Designing a nanobody against the small subunit of exodeoxyribonuclease 7

The target is the small subunit of exodeoxyribonuclease 7, a bacterial enzyme that degrades single-stranded DNA.

Target sequence: MSKTKSFEVAIKELEQVVTQLESDELALERSIELFDQGTKLSQICAEQLEEAQKKIDSLIEKLSVEKQPEA

The site spans the target's N-terminal tail (M1 to S6), two helical stretches (V9 to Q20 and E29 to I44) and A27 in the loop between them. The binder is a 123-residue nanobody that initially has no reliable placement on the target.

Starting sequence: QVQLVESGGGLVQAGGSLRLSCAASGRAFDIRTYAWFRQAPGKEREFVAAVNRGGSTNYADSVKGRFTISRDNAKNTVFLQMNSLKPEDTAVYYCAATYIDLPSEYDDTYKYWGQGTQVTVSS

All structures and binding outcomes here are computed, and none has been measured in the lab. Numbering is sequential along each chain, with no antibody scheme. Each round mutates the incumbent, the best binder so far.

Problem: In round 1, suppose D30R/R32K is introduced into the binder's CDR1 loop. What happens to binding?

Solution: It is predicted to weaken, so the starting design stays. One mutation reverses a negative charge and the other swaps basic side chains. Neither design docks convincingly, so contacts cannot explain the result.

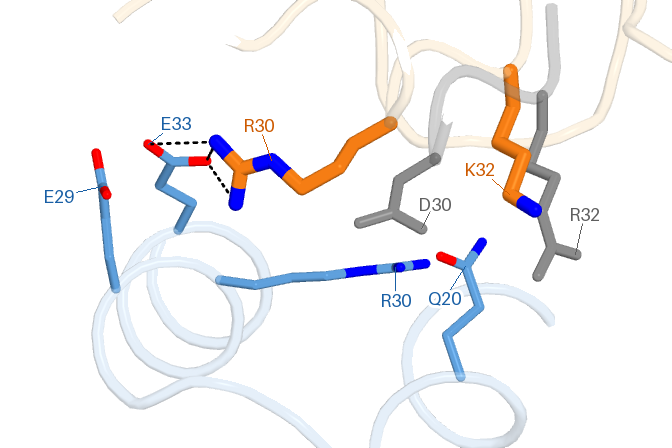
D30R/R32K with target Q20, E29, R30 and E33, showing old side chains in gray, new ones in orange and target residues in blue. In every panel, a dashed line is a polar contact in that particular model; the discussion ignores those that don't recur across predictions.

Problem: In round 2, how does predicted affinity change with Y99A/S104R in CDR3?

Solution: Predicted affinity falls, and the pair is dropped. An aromatic ring disappears and a long, positive side chain arrives, but without a dependable pose the cause is unclear.

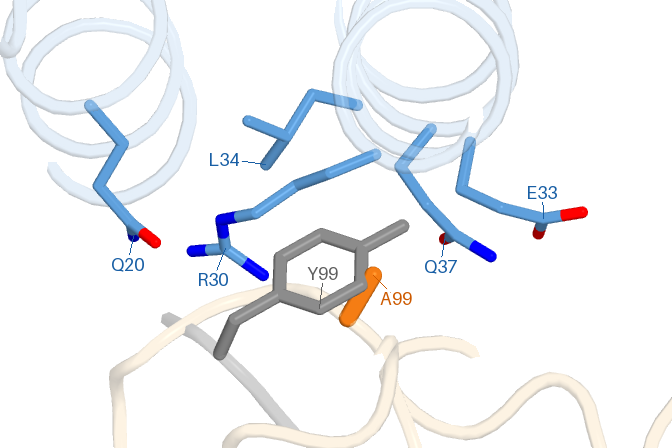
Y99A with target Q20, R30, E33, L34 and Q37.

Problem: How does round 3's T98I/Y106L variant stack up against the incumbent?

Solution: Roughly level in predicted binding, so the incumbent stays. Both CDR3 mutations trade a hydroxyl-bearing side chain for an aliphatic one, and the binder's placement remains uncertain.

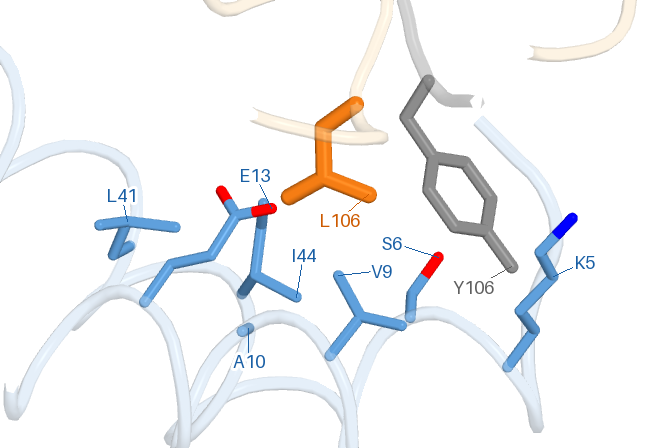
Y106L with target K5, S6, V9 and E13.

Problem: Is round 4's D30Q/L102H variant likely to gain or lose affinity?

Solution: It is expected to lose affinity and is set aside. CDR1 gives up a charge and CDR3 trades a hydrophobic leucine for a polar ring, with no trustworthy contacts to interpret.

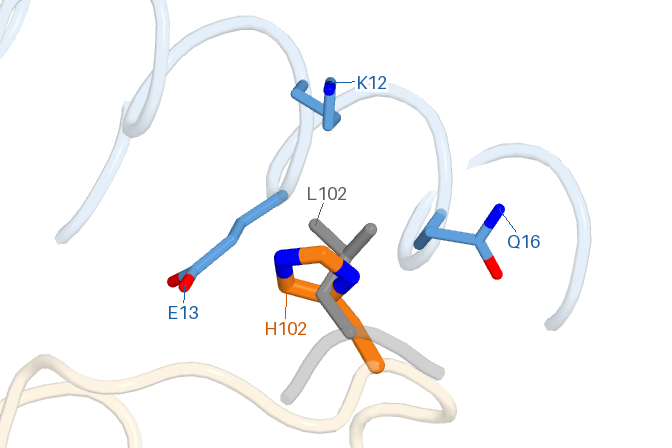
L102H with target K12, E13 and Q16.

Problem: In round 5, is binding lower or higher after Y99T/I100S?

Solution: Lower, according to the prediction, so the starting design continues. Two bulky CDR3 residues become small and polar. Lost hydrophobic surface may matter, though there is no settled pose to support that idea.

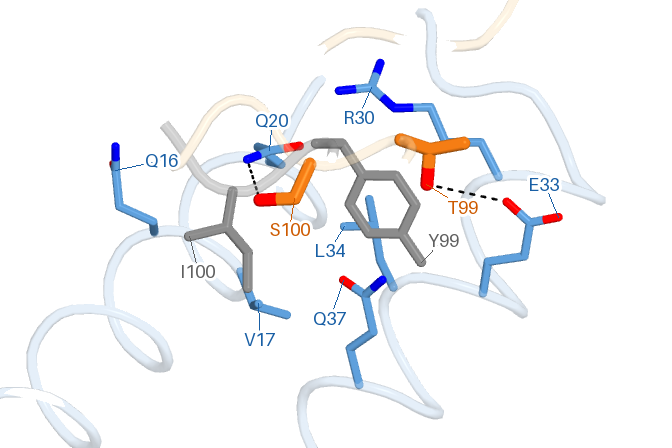
Y99T/I100S with target Q16, V17, R30, E33 and L34.

Problem: Does round 6's E105D/K111Y variant enhance binding?

Solution: Yes, predicted binding improves, and it becomes the incumbent. The binder now has a definite placement. In CDR3, the shorter acid D105 forms a salt bridge with target K3. Y111 lies against target E33, D36 and Q37 and hydrogen-bonds to D36. Tyrosine plausibly suits this polar helix face by offering both a broad ring and a hydroxyl, but the mutations arrive together and share the credit.

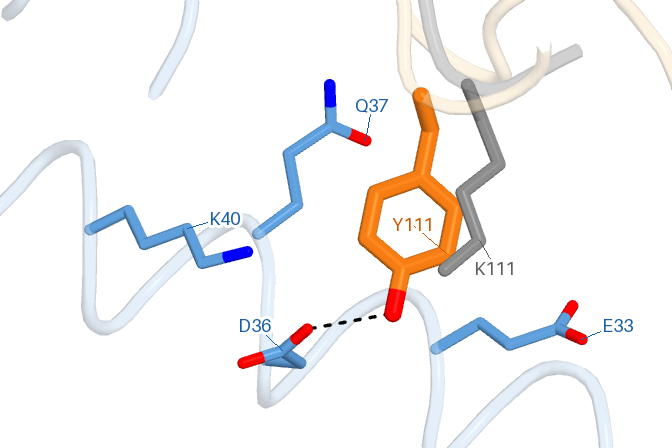
K111Y with target E33, D36, Q37 and K40.

Problem: In round 7, suppose S104H is introduced into CDR3. What happens to binding?

Solution: It is predicted to improve, and the mutation is kept. Serine hydrogen-bonds to target E13. Histidine preserves that bond while resting its ring against target V9 and E13, so the gain probably comes from added packing.

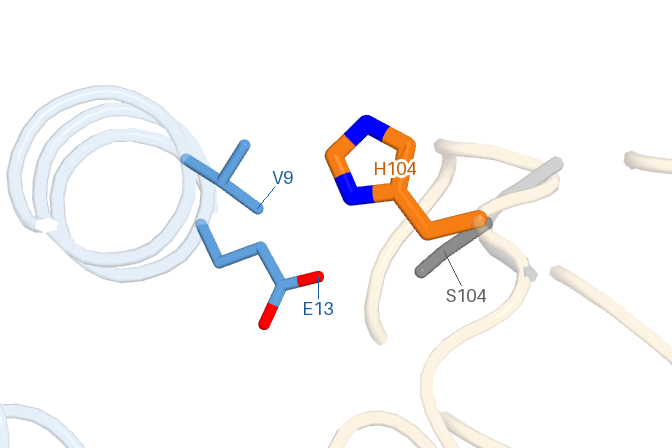
S104H with target V9 and E13.

Problem: In round 8, what does R27H/L102Q do to predicted affinity?

Solution: Predicted affinity falls, and the incumbent holds. In CDR1, R27 touches target E29 and forms a salt bridge with it, whereas histidine finds no lasting contact. In CDR3, L102 lies along target K12, E13 and Q16, while glutamine instead meets V9 and makes a backbone hydrogen bond with E13. Binder I100 also loses target V17. Any of these losses could contribute.

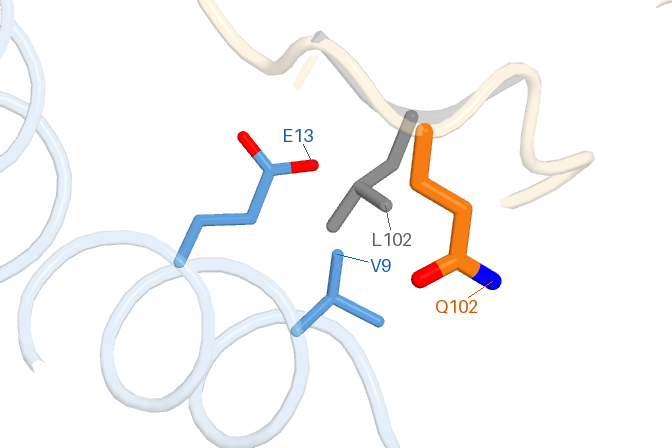
L102Q with target V9 and E13, the old binder overlaid on the new pose.

Problem: How does round 9's D101N/Y112F variant compare with the incumbent?

Solution: Ahead of it in predicted binding, so both CDR3 mutations carry forward. Binder residue 101 keeps its backbone hydrogen bond with target Q16, while residue 112 goes from hydrogen-bonding with target E33 to packing against it. Removing a negative charge near the target's acidic residues may help, but the contacts do not settle the cause.

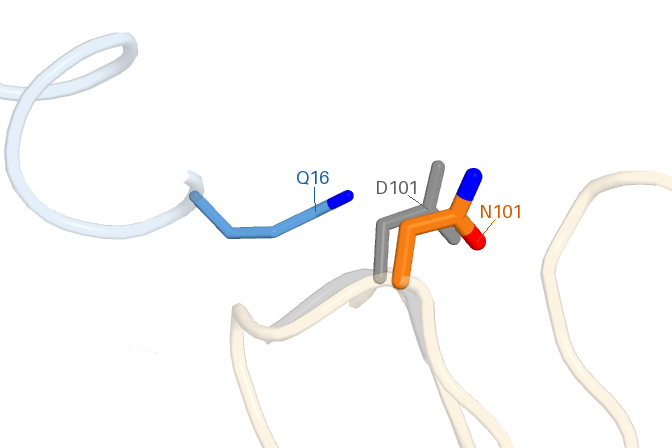
D101N with target Q16.

Problem: In round 10, should I100K gain or lose affinity?

Solution: It is predicted to lose a great deal and is discarded. I100, in CDR3, nestles against target E13, V17 and Q37, but with lysine the binder no longer docks reliably. Even with an acid nearby, a long, charged side chain seems poorly suited to the spot beside hydrophobic V17.

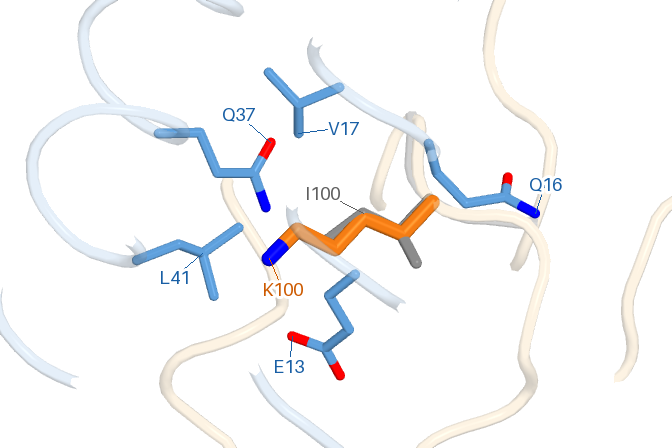
I100K overlaid on the earlier pose, with target E13, V17, Q37 and L41.

Problem: Is binding lower or higher after round 11's I100Y/T109L?

Solution: Far lower in the prediction, so neither mutation is kept. In the incumbent's CDR3, T109 hydrogen-bonds to target K5 and E13, packs against E13 and makes a backbone hydrogen bond with Q37. Leucine lacks its hydroxyl, and tyrosine puts a large ring where I100 meets target V17. Either could explain why the variant has no credible pose.

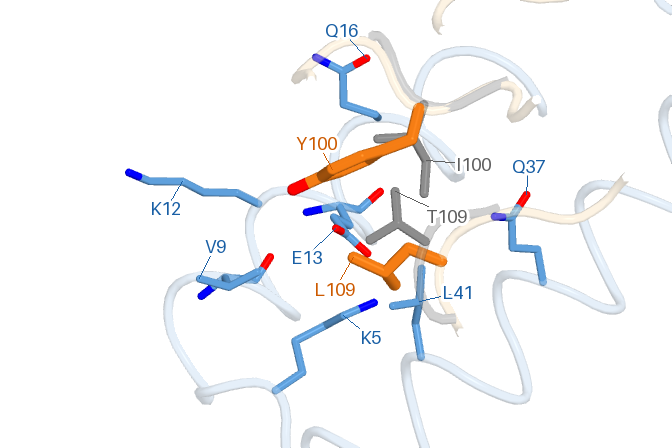
I100Y/T109L overlaid on the earlier pose, with target K5, E13, Q16 and Q37.

Problem: Does I100M enhance binding in round 12?

Solution: No, it sharply reduces predicted binding, and isoleucine stays. Methionine still reaches target E13, V17 and Q37 and adds Q16, while binder R27 picks up target A27. However, binder T98 loses its hydrogen bond to target Q37, Y99 its packing against target E33, and L102 its contact with target K12. The compact, branched isoleucine may hold the surrounding loop in place, which would fit the other substitutions here too.

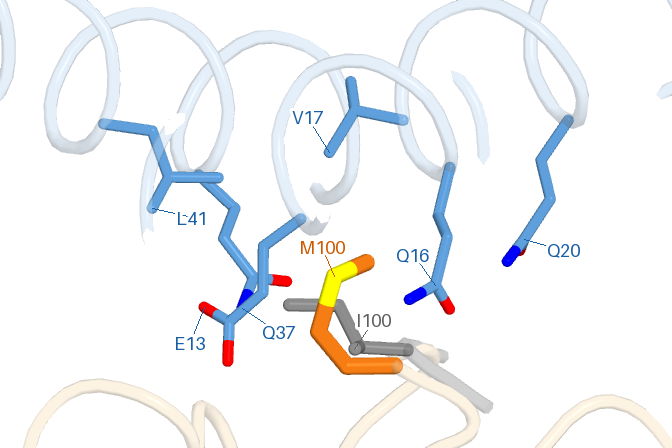
I100M with target E13, Q16, V17 and Q37.

Problem: In round 13, suppose the binder receives R32G/T98F. What happens to binding?

Solution: It is expected to improve, giving a new incumbent. In CDR1, R32 sits close to the similarly charged target R30, and glycine removes that likely repulsion without making steady contacts itself. In CDR3, phenylalanine replaces threonine's hydrogen bond to target Q37 with packing across E33, L34 and Q37. Binder R27 gains target A27, I100 leaves target Q37, and the backbone hydrogen bond with Q37 passes from binder T109 to D108. Charge relief and broader packing may both help.

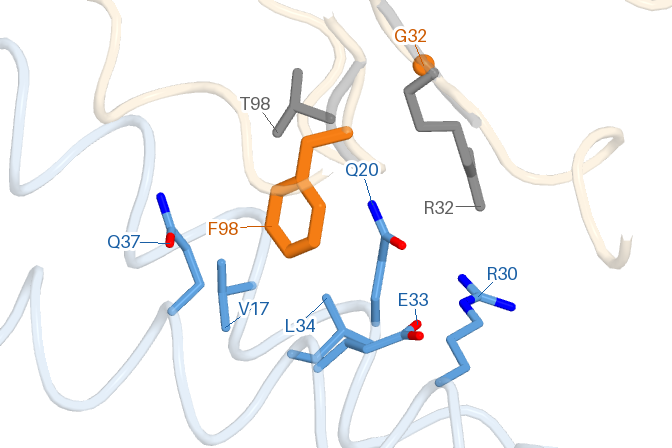
R32G/T98F with target R30, E33, L34 and Q37.

Problem: How does predicted affinity respond to L102G/F112L in round 14?

Solution: Predicted affinity falls steeply, and the incumbent stands. The variant cannot be placed with confidence. Glycine removes the side chain lying along target K12, E13 and Q16 and may loosen CDR3, while leucine replaces the ring against target E33. Their effects cannot be separated.

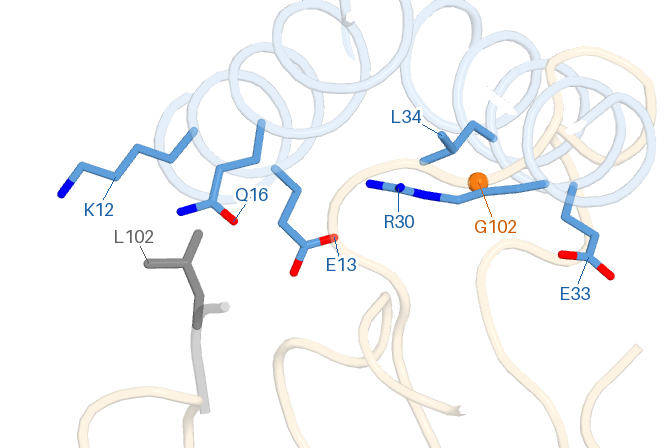
L102G overlaid on the earlier pose, with target K12, E13 and Q16.

Problem: How does round 15's Y99F/D108P variant measure up to the incumbent?

Solution: Far behind in predicted binding, so it is dropped. Binder Y99 packs against target R30, E33 and L34, hydrogen-bonds to E33 and makes a backbone hydrogen bond with Q20. Binder D108 touches target M1 and forms a salt bridge with K5, besides its backbone bond with Q37. The variant removes a hydroxyl and a charge, and proline constrains the backbone. No convincing pose remains, and either mutation could be responsible.

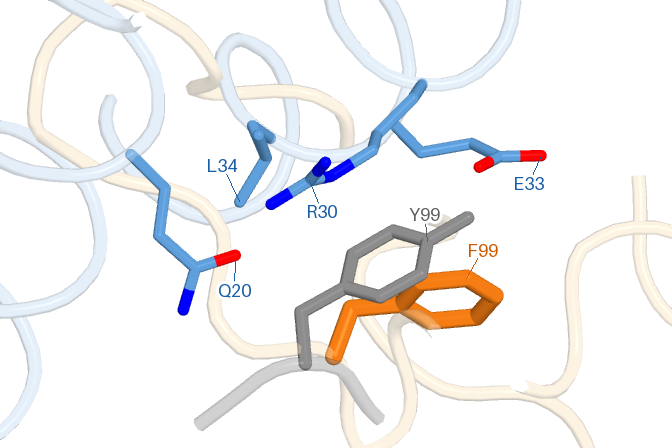
Y99F overlaid on the earlier pose, with target Q20, R30, E33 and L34.

Problem: Is round 16's T109I variant likely to gain or lose affinity?

Solution: A large loss is predicted, so threonine stays. Isoleucine keeps the branched shape, but its side chain cannot hydrogen-bond to target K5 or E13, and the placement becomes uncertain. Either the missing hydroxyl or the extra bulk could be the reason.

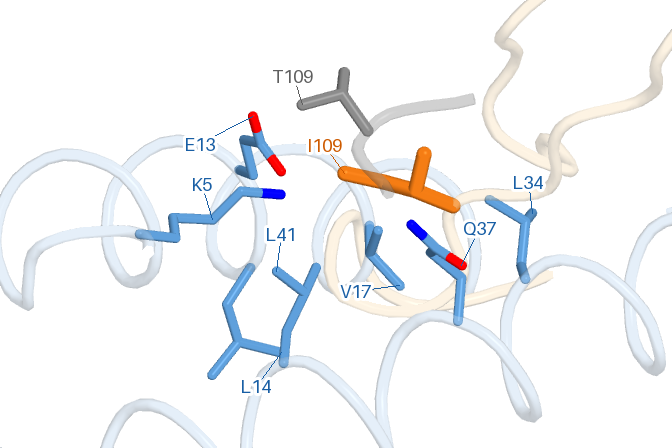
T109I overlaid on the earlier pose, with target K5, E13, Q37 and L41.

Problem: In round 17, is binding lower or higher after T109A?

Solution: Predicted binding is much lower, and the incumbent remains. Alanine is small, yet it also leaves the binder without a dependable pose. Bulk alone therefore cannot explain the pattern. Leucine, isoleucine and alanine all lack a hydroxyl, which suggests that the hydrogen bonds to target K5 and E13 matter.

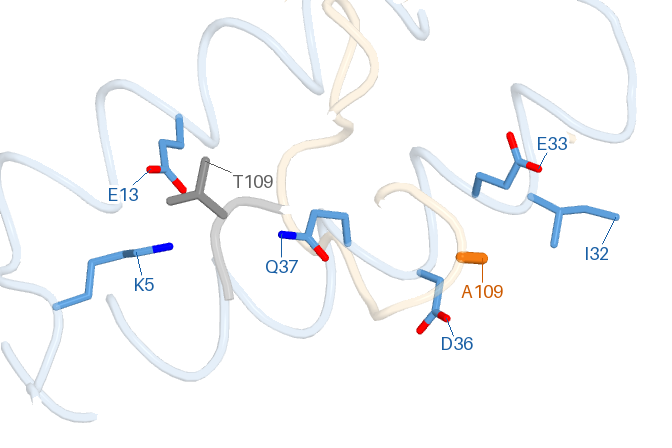
T109A overlaid on the earlier pose, with target K5, E13 and Q37.

Problem: Does round 18's D105F variant enhance binding?

Solution: No, predicted binding is essentially unaltered, so aspartate stays. Phenylalanine gives up the salt bridge with target K3 and finds no stable partner. Binder I100 trades target V17 for Q16, and F98 loses target E33. The salt bridge appears dispensable in this setting.

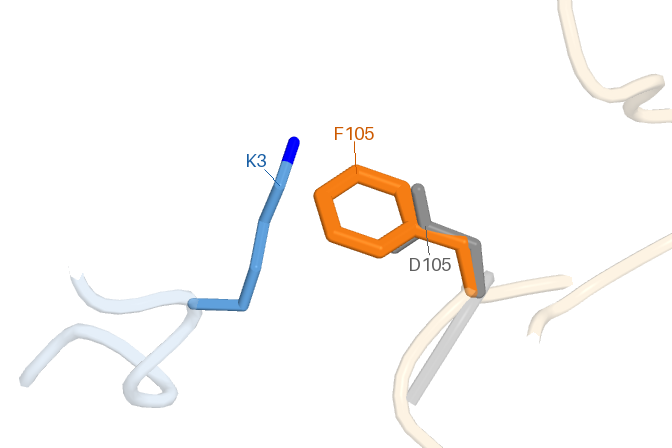
D105F with target K3.

The best design overall comes from round 13 and carries R32G/T98F/D101N/S104H/E105D/K111Y/Y112F. Its predicted binding is far better than the starting design's, although confidence in the modelled interface is only moderate.

Final sequence: QVQLVESGGGLVQAGGSLRLSCAASGRAFDIGTYAWFRQAPGKEREFVAAVNRGGSTNYADSVKGRFTISRDNAKNTVFLQMNSLKPEDTAVYYCAAFYINLPHDYDDTYYFWGQGTQVTVSS

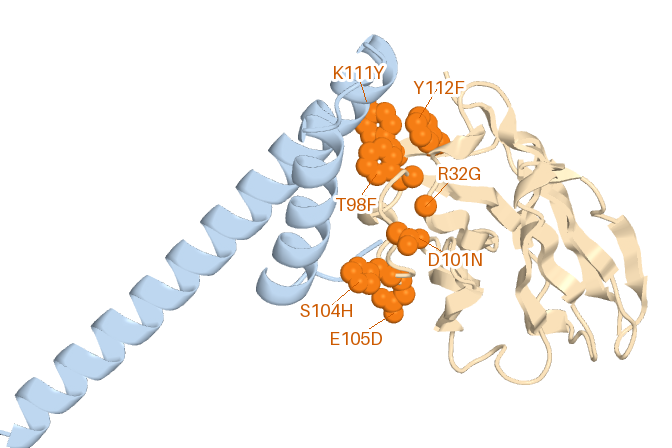
The whole final complex, with the target in pale blue, the binder in pale orange and side chains that differ from the start as orange spheres.

The predictions favor a binder whose CDR3 spans both target helices and the tail. On the first helix, they favor branched, hydrophobic I100 against target E13 and V17, and H104 packing against target V9 while hydrogen-bonding to E13. A small hydroxyl-bearing residue, T109, links target E13 and K5. On the second helix, they favor aromatic residues at binder positions 98, 99, 111 and 112 around target E33, although that evidence comes from paired mutations, as does the support for leucine at 102 and neutral asparagine at 101. Binder Y106, D107 and D108 cover the tail, while position 105 tolerates losing its charge.

The clearest things to avoid are longer or charged side chains at binder position 100 and nonpolar ones at 109. More tentatively, the predictions disfavor replacing binder Y99, L102 or D108, or putting a positive charge beside the target's R30.